Side-chain replacements in a minibinder against a HicB antitoxin

The target is a HicB family antitoxin from a Streptococcus type II toxin-antitoxin system.

Target sequence: MVSVEKVYYPAYVIQDSEGGYKAYLPDFGNDCIASSNNLQETVKGAREALHTCIFKHAQQGNKLPKPYTGTPLTTGLLVEIDVWLEPIIDRANMQAVNKNTTAPRWLIRLAEEKGINFSEVLQAALKQELGITNYIPRAIFDDEDSKGE

Starting binder sequence: SPFAGLSKAERNRAVDAVADLLEDFQFANRIQVVIMVEEYGNSSTITVFMRDIPGVDDLIDEIKKHGDVEARRRGGRITIWVFI

Backbone model:
């Protein structure tokens, strides 16, 4: 049986006195929020914010926080927000990032004369140093999910 | 269903009313209420998870004013589905 990749992150939804809503996603910090004048749109916005925050974490090479399961952090309603992790992580892992580096001028000139693709060489060298041939990160979260305690 | 044919605005108000009932119940009883909110076509489903405590049946009666309700009890907990 293939493991289900659908994951639920908590959002705390707080109403203001004017009937508006704000959703806070405790696992991702203050910039992962949504607000609207009704619950349906606030939850939809929270899902979109969660999607963006997950993409940002994966793009930066950061492990995702485990969904918060502790005591209530606020008085608002706890809304479980569902997300499919694998498509987001896959898209983020395909996106190249820039890294600034330097090398002696003579080496750069020689590489350029031979038409060497610096990005491809860098990636190959990094994989070799890391021992990566078919590396697929097995732990998406900071801690092992199988502990069950 | 007496709730068939609601406009989007009417559904949003019904969902908000249920959220108000749940938040008030959570506060009054010092429990945590967890929900999932799903939208499909012209309907909304709120799934509610909480401890099965005194007053839940009265809460369900109030929620029934806004949508069709199913509930299941197991192991001191209750799951409530609200269809709007």
């Amino acid at each position: 049986m293939v493991s289900v990749e659908k994951v639920y992150y908590p959002a705390y939804v707080i109403q203001d006195s004017e009937g508006g809503y704000k959703a806070y996603l405790p696992d991702f910090g203050n910039d992962c929020i949504a607000s609207s004048n009704n619950l349906q749109e606030t939850v939809k916005g929270a899902r979109e914010a969660l999607h963006t925050c997950i993409f940002k974490h994966a793009q930066q090479g950061n492990k995702l926080p485990k969904p918060y399961t502790g005591t209530p952090l606020t008085t608002g309603l706890l809304v479980e927000i569902d997300v499919w992790l694998e498509p987001i992580i896959d898209r983020a892992n395909m996106q190249a990032v820039n890294k600034n580096t330097t090398a002696p001028r003579w080496l750069i000139r020689l590489a350029e004369e031979k038409g060497i693709n610096f990005s491809e060489v860098l990636q190959a060298a990094l994989k070799q140093e890391l021992g990566i041939t078919n590396y697929i990160p097995r732990a998406i979260f900071d801690d092992e999910d199988s502990k069950g305690e | 269903s007496p709730f068939a044919g609601l406009s989007k605005a009417e559904r949003n108000r019904a969902v908000d009313a249920v959220a108000d009932l749940l938040e008030d119940f959570q506060f009054a009883n010092r429990i945590q209420v967890v929900i999932m909110v799903e939208e499909y076509g012209n309907s909304s489903t709120i799934t509610v998870f909480m401890r099965d405590i005194p007053g839940v049946d009265d809460l369900i009666d109030e929620i029934k004013k806004h949508g069709d309700v199913e509930a299941r009890r197991r192991g001191g907990r209750i799951t409530i589905w609200v269809f709007i």

Every structure and binding outcome described here is a computed prediction, not a measurement.

1. What is the predicted consequence of the binder replacements Ile35Met/Glu39Gln for target engagement? Probably much weaker engagement. In the starting design, Ile35 on the binder's first strand forms backbone hydrogen bonds with target Leu78 and Glu80 and rests against Val79, while binder Glu39 grazes target Gln40. The variant cannot be placed reliably on the target, and neither replacement can be blamed alone. The starting design remains the template, the best design so far and the basis for the next.

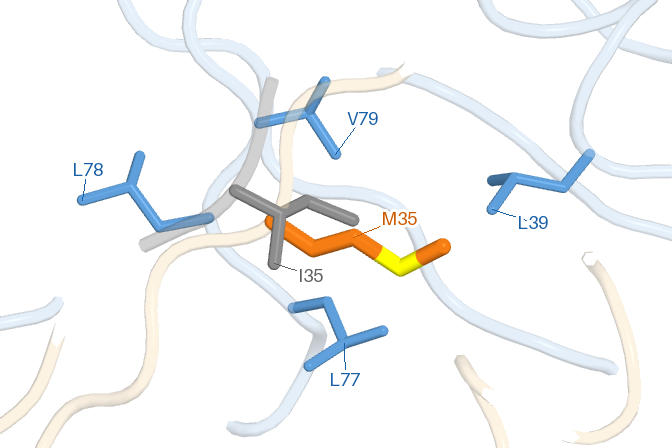
Ile35Met is overlaid on the template's pose, with the old side chain gray, the new one orange and target Leu39, Leu77, Leu78 and Val79 blue. Dashes in these pictures mark polar contacts in a single prediction; only those that persist from model to model count as bonds in the text.

2. Is it true that Glu23Val would leave binding unaffected? No, predicted binding rises sharply. Position 23, on the binder's first helix, lies against target Leu77 both before and after. In this template, a small nonpolar side chain may suit the leucine better than a charged one does. This design becomes the template.

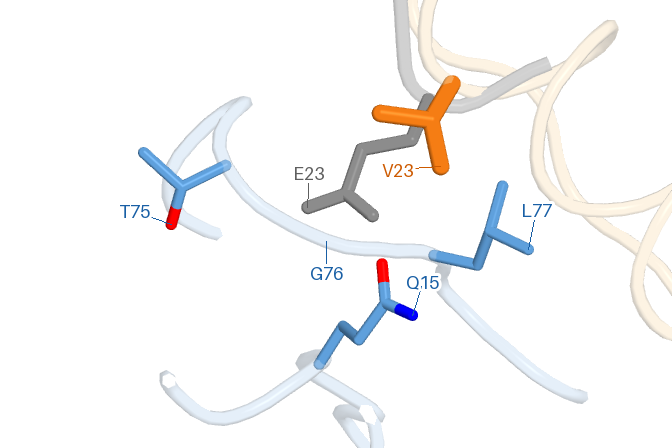
Glu23Val is shown with target Gln15, Thr75, Gly76 and Leu77.

3. Is Val23Glu/Ile35Val a neutral change as far as binding goes? No, it is predicted to be very detrimental. Binder Glu23 still meets target Leu77, and Val35 keeps the backbone bonds and the contact with target Val79. Elsewhere, target Lys44 gains a salt bridge to binder Glu39 but sits near the like-charged binder Lys8, and binder Met36 loses contact with target Glu80. Undoing the previous gain may account for the loss, but the share due to Val35 is unknown.

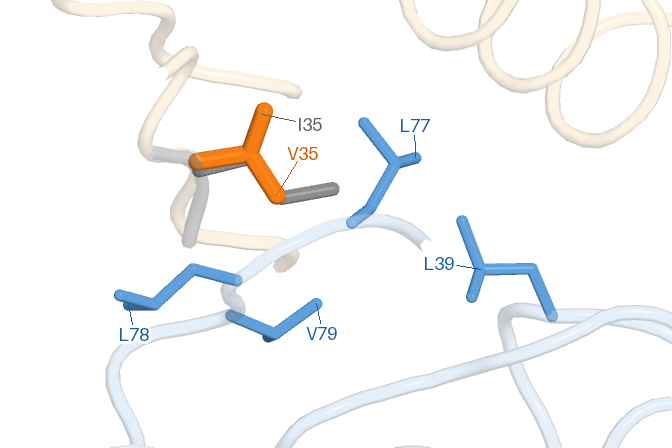
Ile35Val is shown with target Leu39, Leu77, Leu78 and Val79.

4. Should Asp20Pro be considered a downgrade from the template? No, it is predicted to be essentially a lateral move. Asp20, on the binder's first helix, only brushes target Gln15 and Tyr21, and proline brushes just Gln15. Target Gln40 gains contacts with binder Asn12 and Val15 and loses one with Glu39. Proline often disrupts helices, yet this peripheral site appears to tolerate it. The template keeps Asp20.

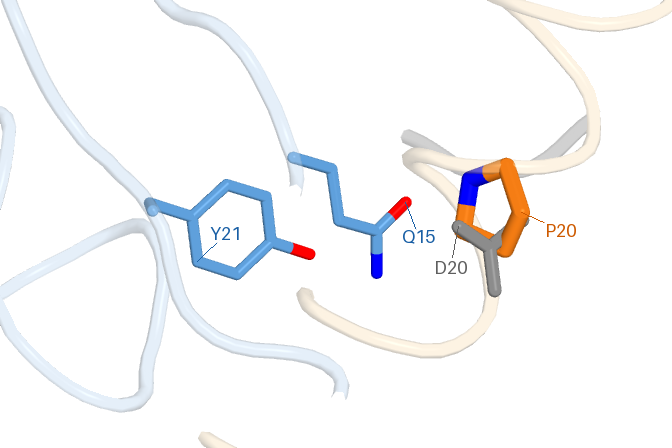
Asp20Pro is shown with target Gln15 and Tyr21.

5. What should Glu38Gln/Val48Ile do to target engagement? Engagement is predicted to strengthen. Binder Glu38, on the first strand, grazes target Gln40, whereas Gln38 has no consistent contact with the target. Position 48, on the second strand, has none with either side chain. The contacts do not explain the gain, and both replacements pass into the template together.

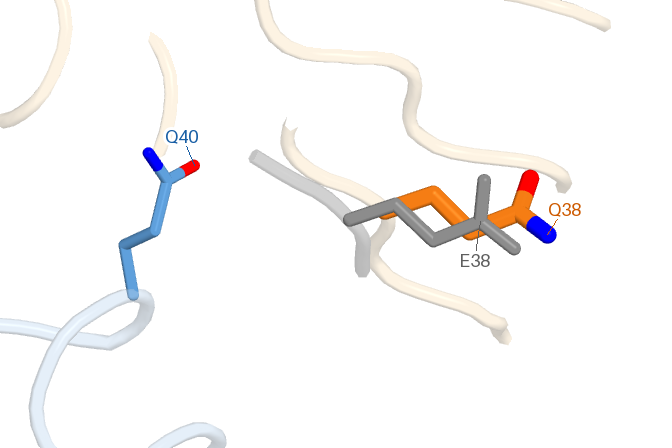
Glu38Gln is shown with target Gln40.

6. Is it true that Ile35Leu/Met36Lys would leave binding unaffected? No, predicted binding drops. Binder Leu35 keeps the backbone bonds and the contact with target Val79, and also reaches Leu77. Binder Lys36 lies against target Tyr8 and Glu80, as methionine does. With no contact lost at either position, the cause is unclear, though giving up isoleucine's strand-favoring branch near the backbone could contribute.

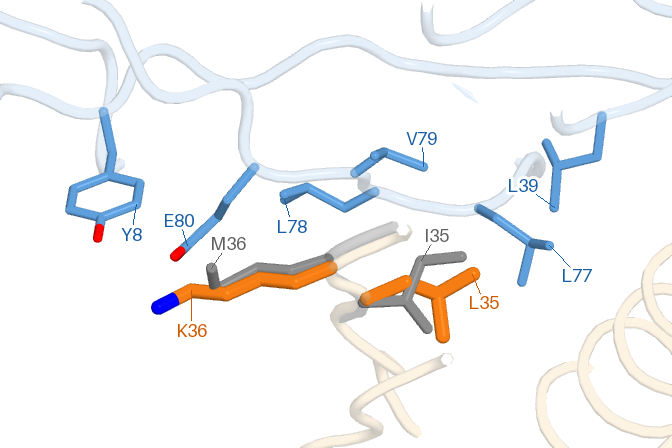
Ile35Leu/Met36Lys is shown with target Tyr8, Leu39, Leu77, Leu78, Val79 and Glu80.

7. Is Leu22Tyr/Glu39Arg neutral for binding? No, it is computed to be highly detrimental. In the template, Leu22 on the first helix lightly touches target Leu77, and binder Glu39 rests against target Gln40. The variant yields no dependable bound arrangement. Either the bulkier ring or the reversed charge could be responsible.

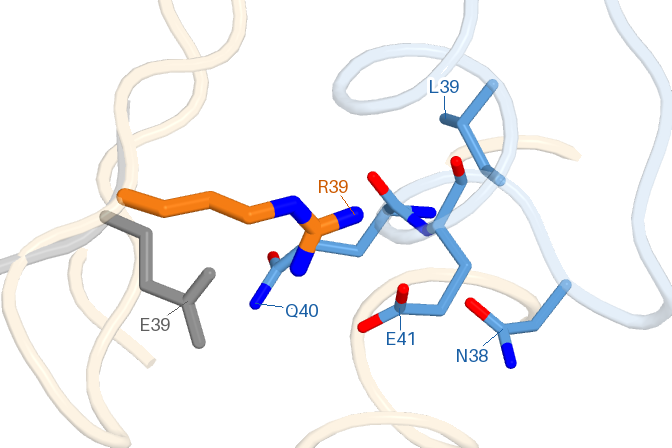
Glu39Arg is overlaid on the template's pose beside target Asn38, Leu39, Gln40 and Glu41.

8. Should Leu22Val/Gln26Leu count as a downgrade from the template? Yes, a large predicted downgrade. Binder Leu22 grazes target Leu77, and Gln26, a helical turn away, hydrogen-bonds to the backbone of target Gly76. The variant's placement is too uncertain to give new contacts. A leucine side chain cannot make that bond, but shortening residue 22 may matter as well.

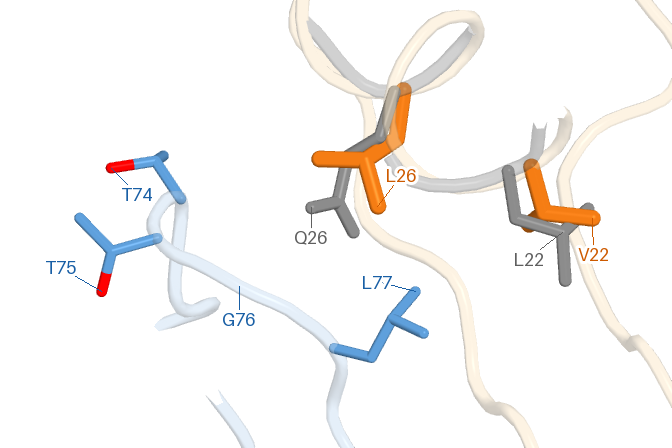
Leu22Val/Gln26Leu is overlaid on the template's pose beside target Thr74, Thr75, Gly76 and Leu77.

9. What is the predicted consequence of Leu22Asn for target engagement? Probably much weaker engagement. Although binder Leu22 makes only glancing contact with target Leu77, this single replacement leaves no reliable model of the complex. One inference is that leucine supports the binder's own nonpolar packing, which a polar asparagine would do poorly. A need for leucine's size and shape would also fit the tyrosine and valine designs.

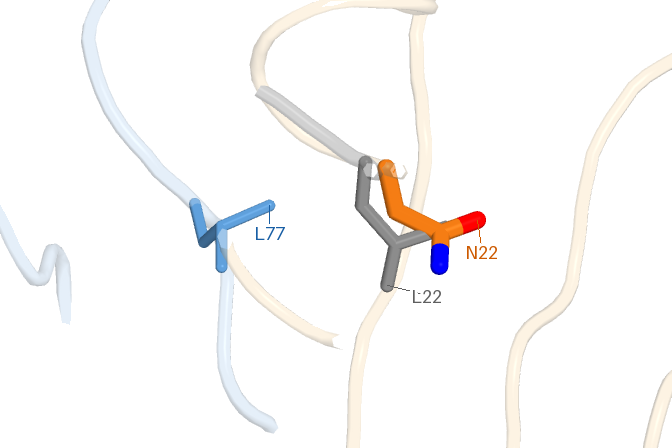
Leu22Asn is overlaid on the template's pose beside target Leu77.

10. Is it true that Gln32Arg would leave binding unaffected? No, binding is expected to drop. Gln32, in a binder loop, sits against target Pro72. Arginine merely skims target Gly70, Thr71, Pro72 and Leu78, suggesting that the longer, charged side chain trades a settled contact for loose ones. The template keeps Gln32.

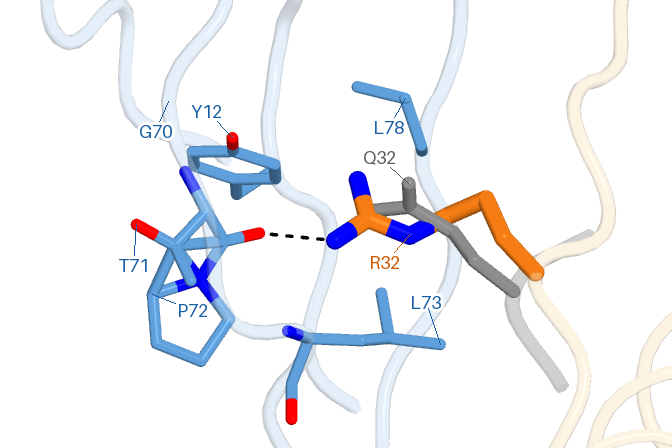
Gln32Arg is shown with target Tyr12, Gly70, Thr71, Pro72, Leu73 and Leu78.

11. Is Val15Phe/Asp16Asn a neutral change for binding? No, it is predicted to be very harmful. On the binder's first helix, Val15 contacts target Leu39, whereas Phe15 meets Gln40 instead. Binder Asn16 retains the contacts with target Tyr21 and the Leu39 backbone, but exchanges packing against Asn38 for a bond to the Asn37 backbone. Binder Ala19 now touches target Tyr21, and binder Lys8 loses its salt bridge to target Glu41. The helix may have shifted, through either replacement or both.

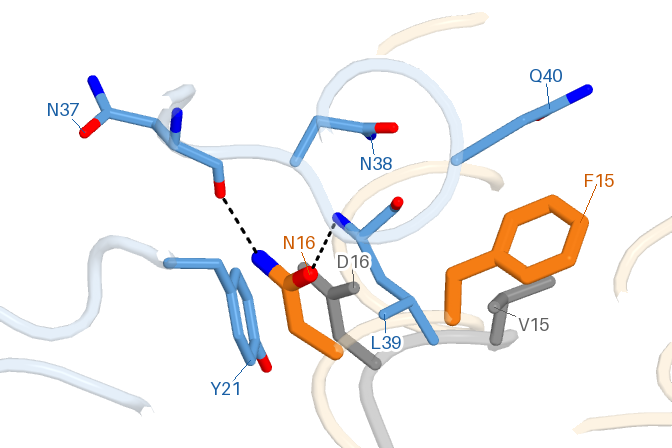
Val15Phe/Asp16Asn is shown with target Tyr21, Asn37, Asn38, Leu39 and Gln40.

12. Should Gln26Arg/Ser44Lys be considered a downgrade? Yes, a steep one is predicted. In the template, Gln26 hydrogen-bonds to the backbone of target Gly76, and Ser44, on the binder's second strand, to target Gln40. The variant has no trustworthy position on the target. Long, positive side chains may fit these polar contacts poorly, but their effects cannot be separated.

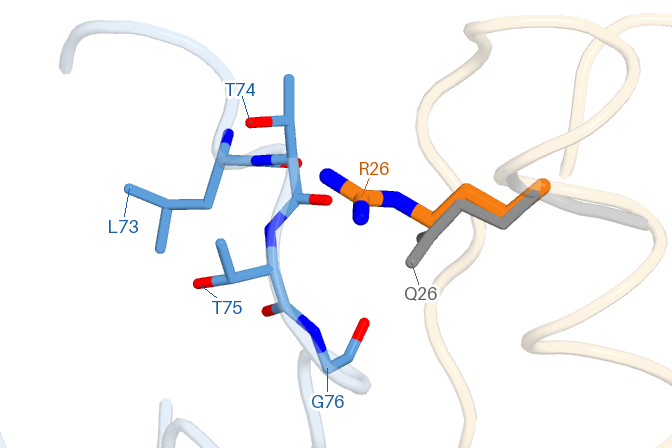
Gln26Arg is overlaid on the template's pose beside target Leu73, Thr74, Thr75 and Gly76.

13. How is Gln26Lys/Glu39Asn expected to affect target engagement? It probably weakens it greatly. The design gives up the glutamine that bonds to target Gly76 and the glutamate that lies against target Gln40, and no reliable complex emerges. Every design so far that replaces binder Gln26 fares badly, which suggests that its bond matters, although each carries a second replacement.

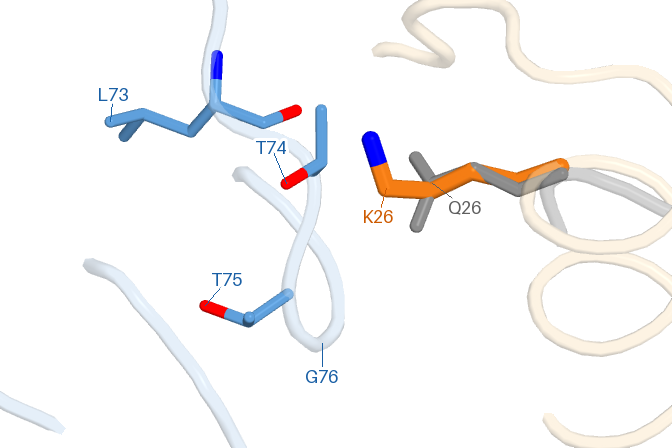
Gln26Lys is overlaid on the template's pose beside target Leu73, Thr74, Thr75 and Gly76.

14. Is it true that Lys8Tyr would leave binding unaffected? Yes, predicted binding is essentially unaffected. On the binder's first helix, lysine's salt bridge to target Glu41 gives way to a hydrogen bond from tyrosine, and binder Asn12 gains a hydrogen bond to target Gln40. These bonds may make up for the lost charge pair. The template keeps Lys8.

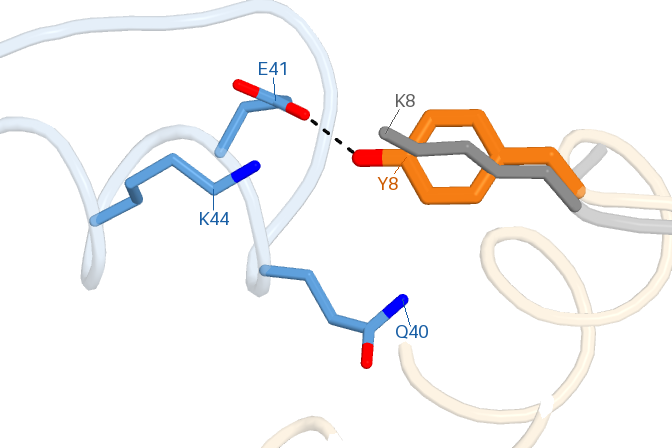
Lys8Tyr is shown with target Gln40, Glu41 and Lys44.

15. Is Glu39Phe neutral as far as binding goes? No, it is modelled as detrimental. Binder Glu39 rests against target Gln40, and phenylalanine touches both Gln40 and Lys44. The added contact brings no benefit, perhaps because a nonpolar ring is a poorer partner than glutamate for an amide and a positive charge.

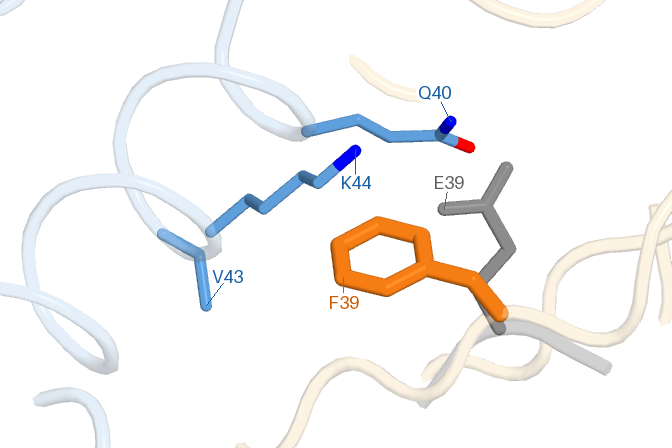
Glu39Phe is shown with target Gln40, Val43 and Lys44.

16. Should Arg30Asn/Met36Arg count as a downgrade from the template? No, it is a predicted upgrade. Binder Arg36 preserves methionine's packing against target Tyr8 and Glu80 and adds a salt bridge to Glu80. Position 30, in a binder loop, has no persistent target contact before or after. The salt bridge, absent with Lys36 in design 6, is a plausible cause, though Arg36 is not tested alone. Both replacements enter the template.

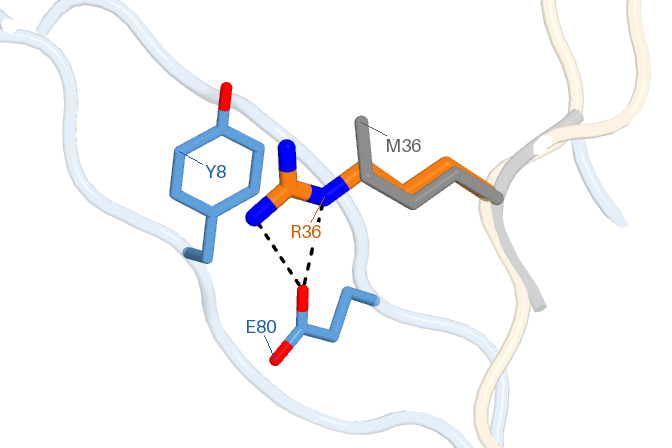
Met36Arg is shown with target Tyr8 and Glu80.

17. What is the predicted consequence of Asp20Glu for target engagement? Probably no real change. Binder Asp20 only brushes target Gln15 and Tyr21, while the longer glutamate hydrogen-bonds to Gln15. A bond at the rim, where water competes, may be worth little, consistent with the tolerance of proline here. The template keeps Asp20.

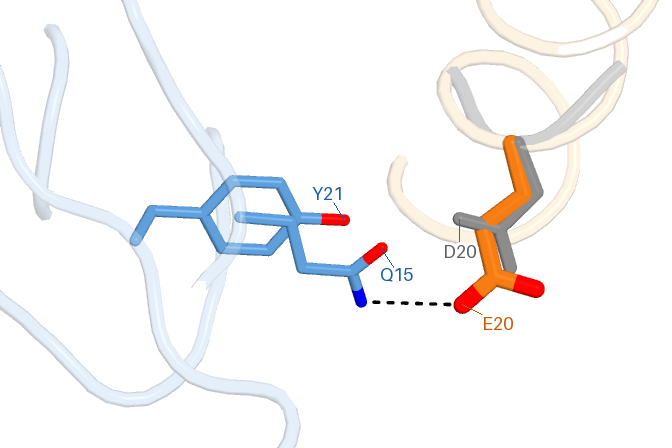
Asp20Glu is shown with target Gln15 and Tyr21.

18. Is it true that Val23Glu/Arg74Lys would leave binding unaffected? Yes, computed binding is about the same. Binder Glu23 keeps the contact with target Leu77 and adds Gly76, while position 74, on the binder's third strand, has no steady contact either way. Given design 2, valine's advantage may depend on the surrounding sequence, or Lys74 may offset its loss; the contacts do not settle this. The template is unchanged.

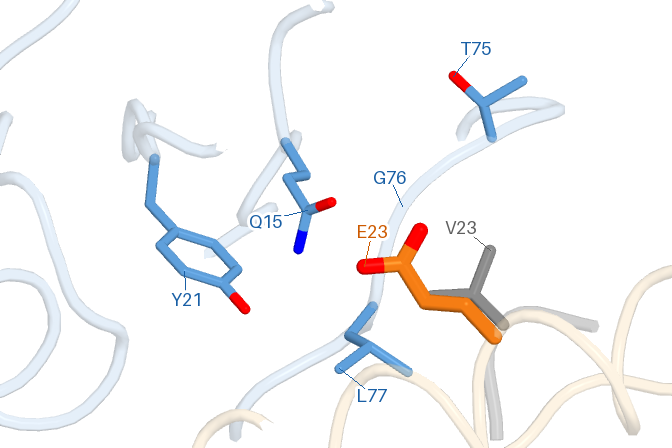
Val23Glu is shown with target Gln15, Tyr21, Thr75, Gly76 and Leu77.

The best design overall is design 16, which carries Glu23Val/Arg30Asn/Met36Arg/Glu38Gln/Val48Ile. Its interface is modelled with confidence, and it is predicted to bind far better than the starting design.

Final binder sequence: SPFAGLSKAERNRAVDAVADLLVDFQFANNIQVVIRVQEYGNSSTITIFMRDIPGVDDLIDEIKKHGDVEARRRGGRITIWVFI

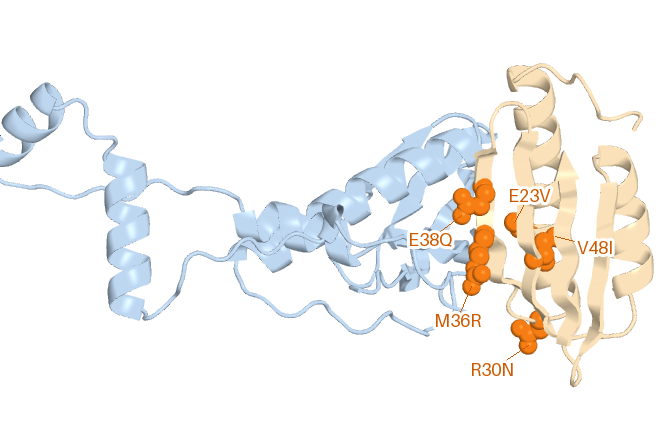
The final complex is shown with the target pale blue, the binder pale orange and the side chains that differ from the start as orange spheres.

The predictions favor a binder whose first strand pairs with the backbone of target Leu78 and Glu80 through Ile35. Beside it, nonpolar Val34 lies against those same residues, Val37 meets target Gln40 and Val43, and Arg36 offers a long chain to target Tyr8 and a positive charge to Glu80. Along the binder's first helix, they favor compact Val15 at target Leu39, Asp16 at target Tyr21 and the Leu39 backbone, and Gln26 bonded to the backbone of target Gly76. Binder Val23 against target Leu77 helps greatly in the starting sequence but may be dispensable later. Polar Gln32 and Ser44 on the binder meet target Pro72 and Gln40, respectively. Position 8 accepts lysine or tyrosine as a partner for target Glu41, and position 20 tolerates both replacements tried.

On the evidence of single replacements, the predictions disfavor asparagine in place of binder Leu22, arginine at 32 and phenylalanine at 39. With less certainty, because the replacements come in pairs, they also disfavor altering binder Gln26, Ile35 or Ser44, or changing Val15 and Asp16 together.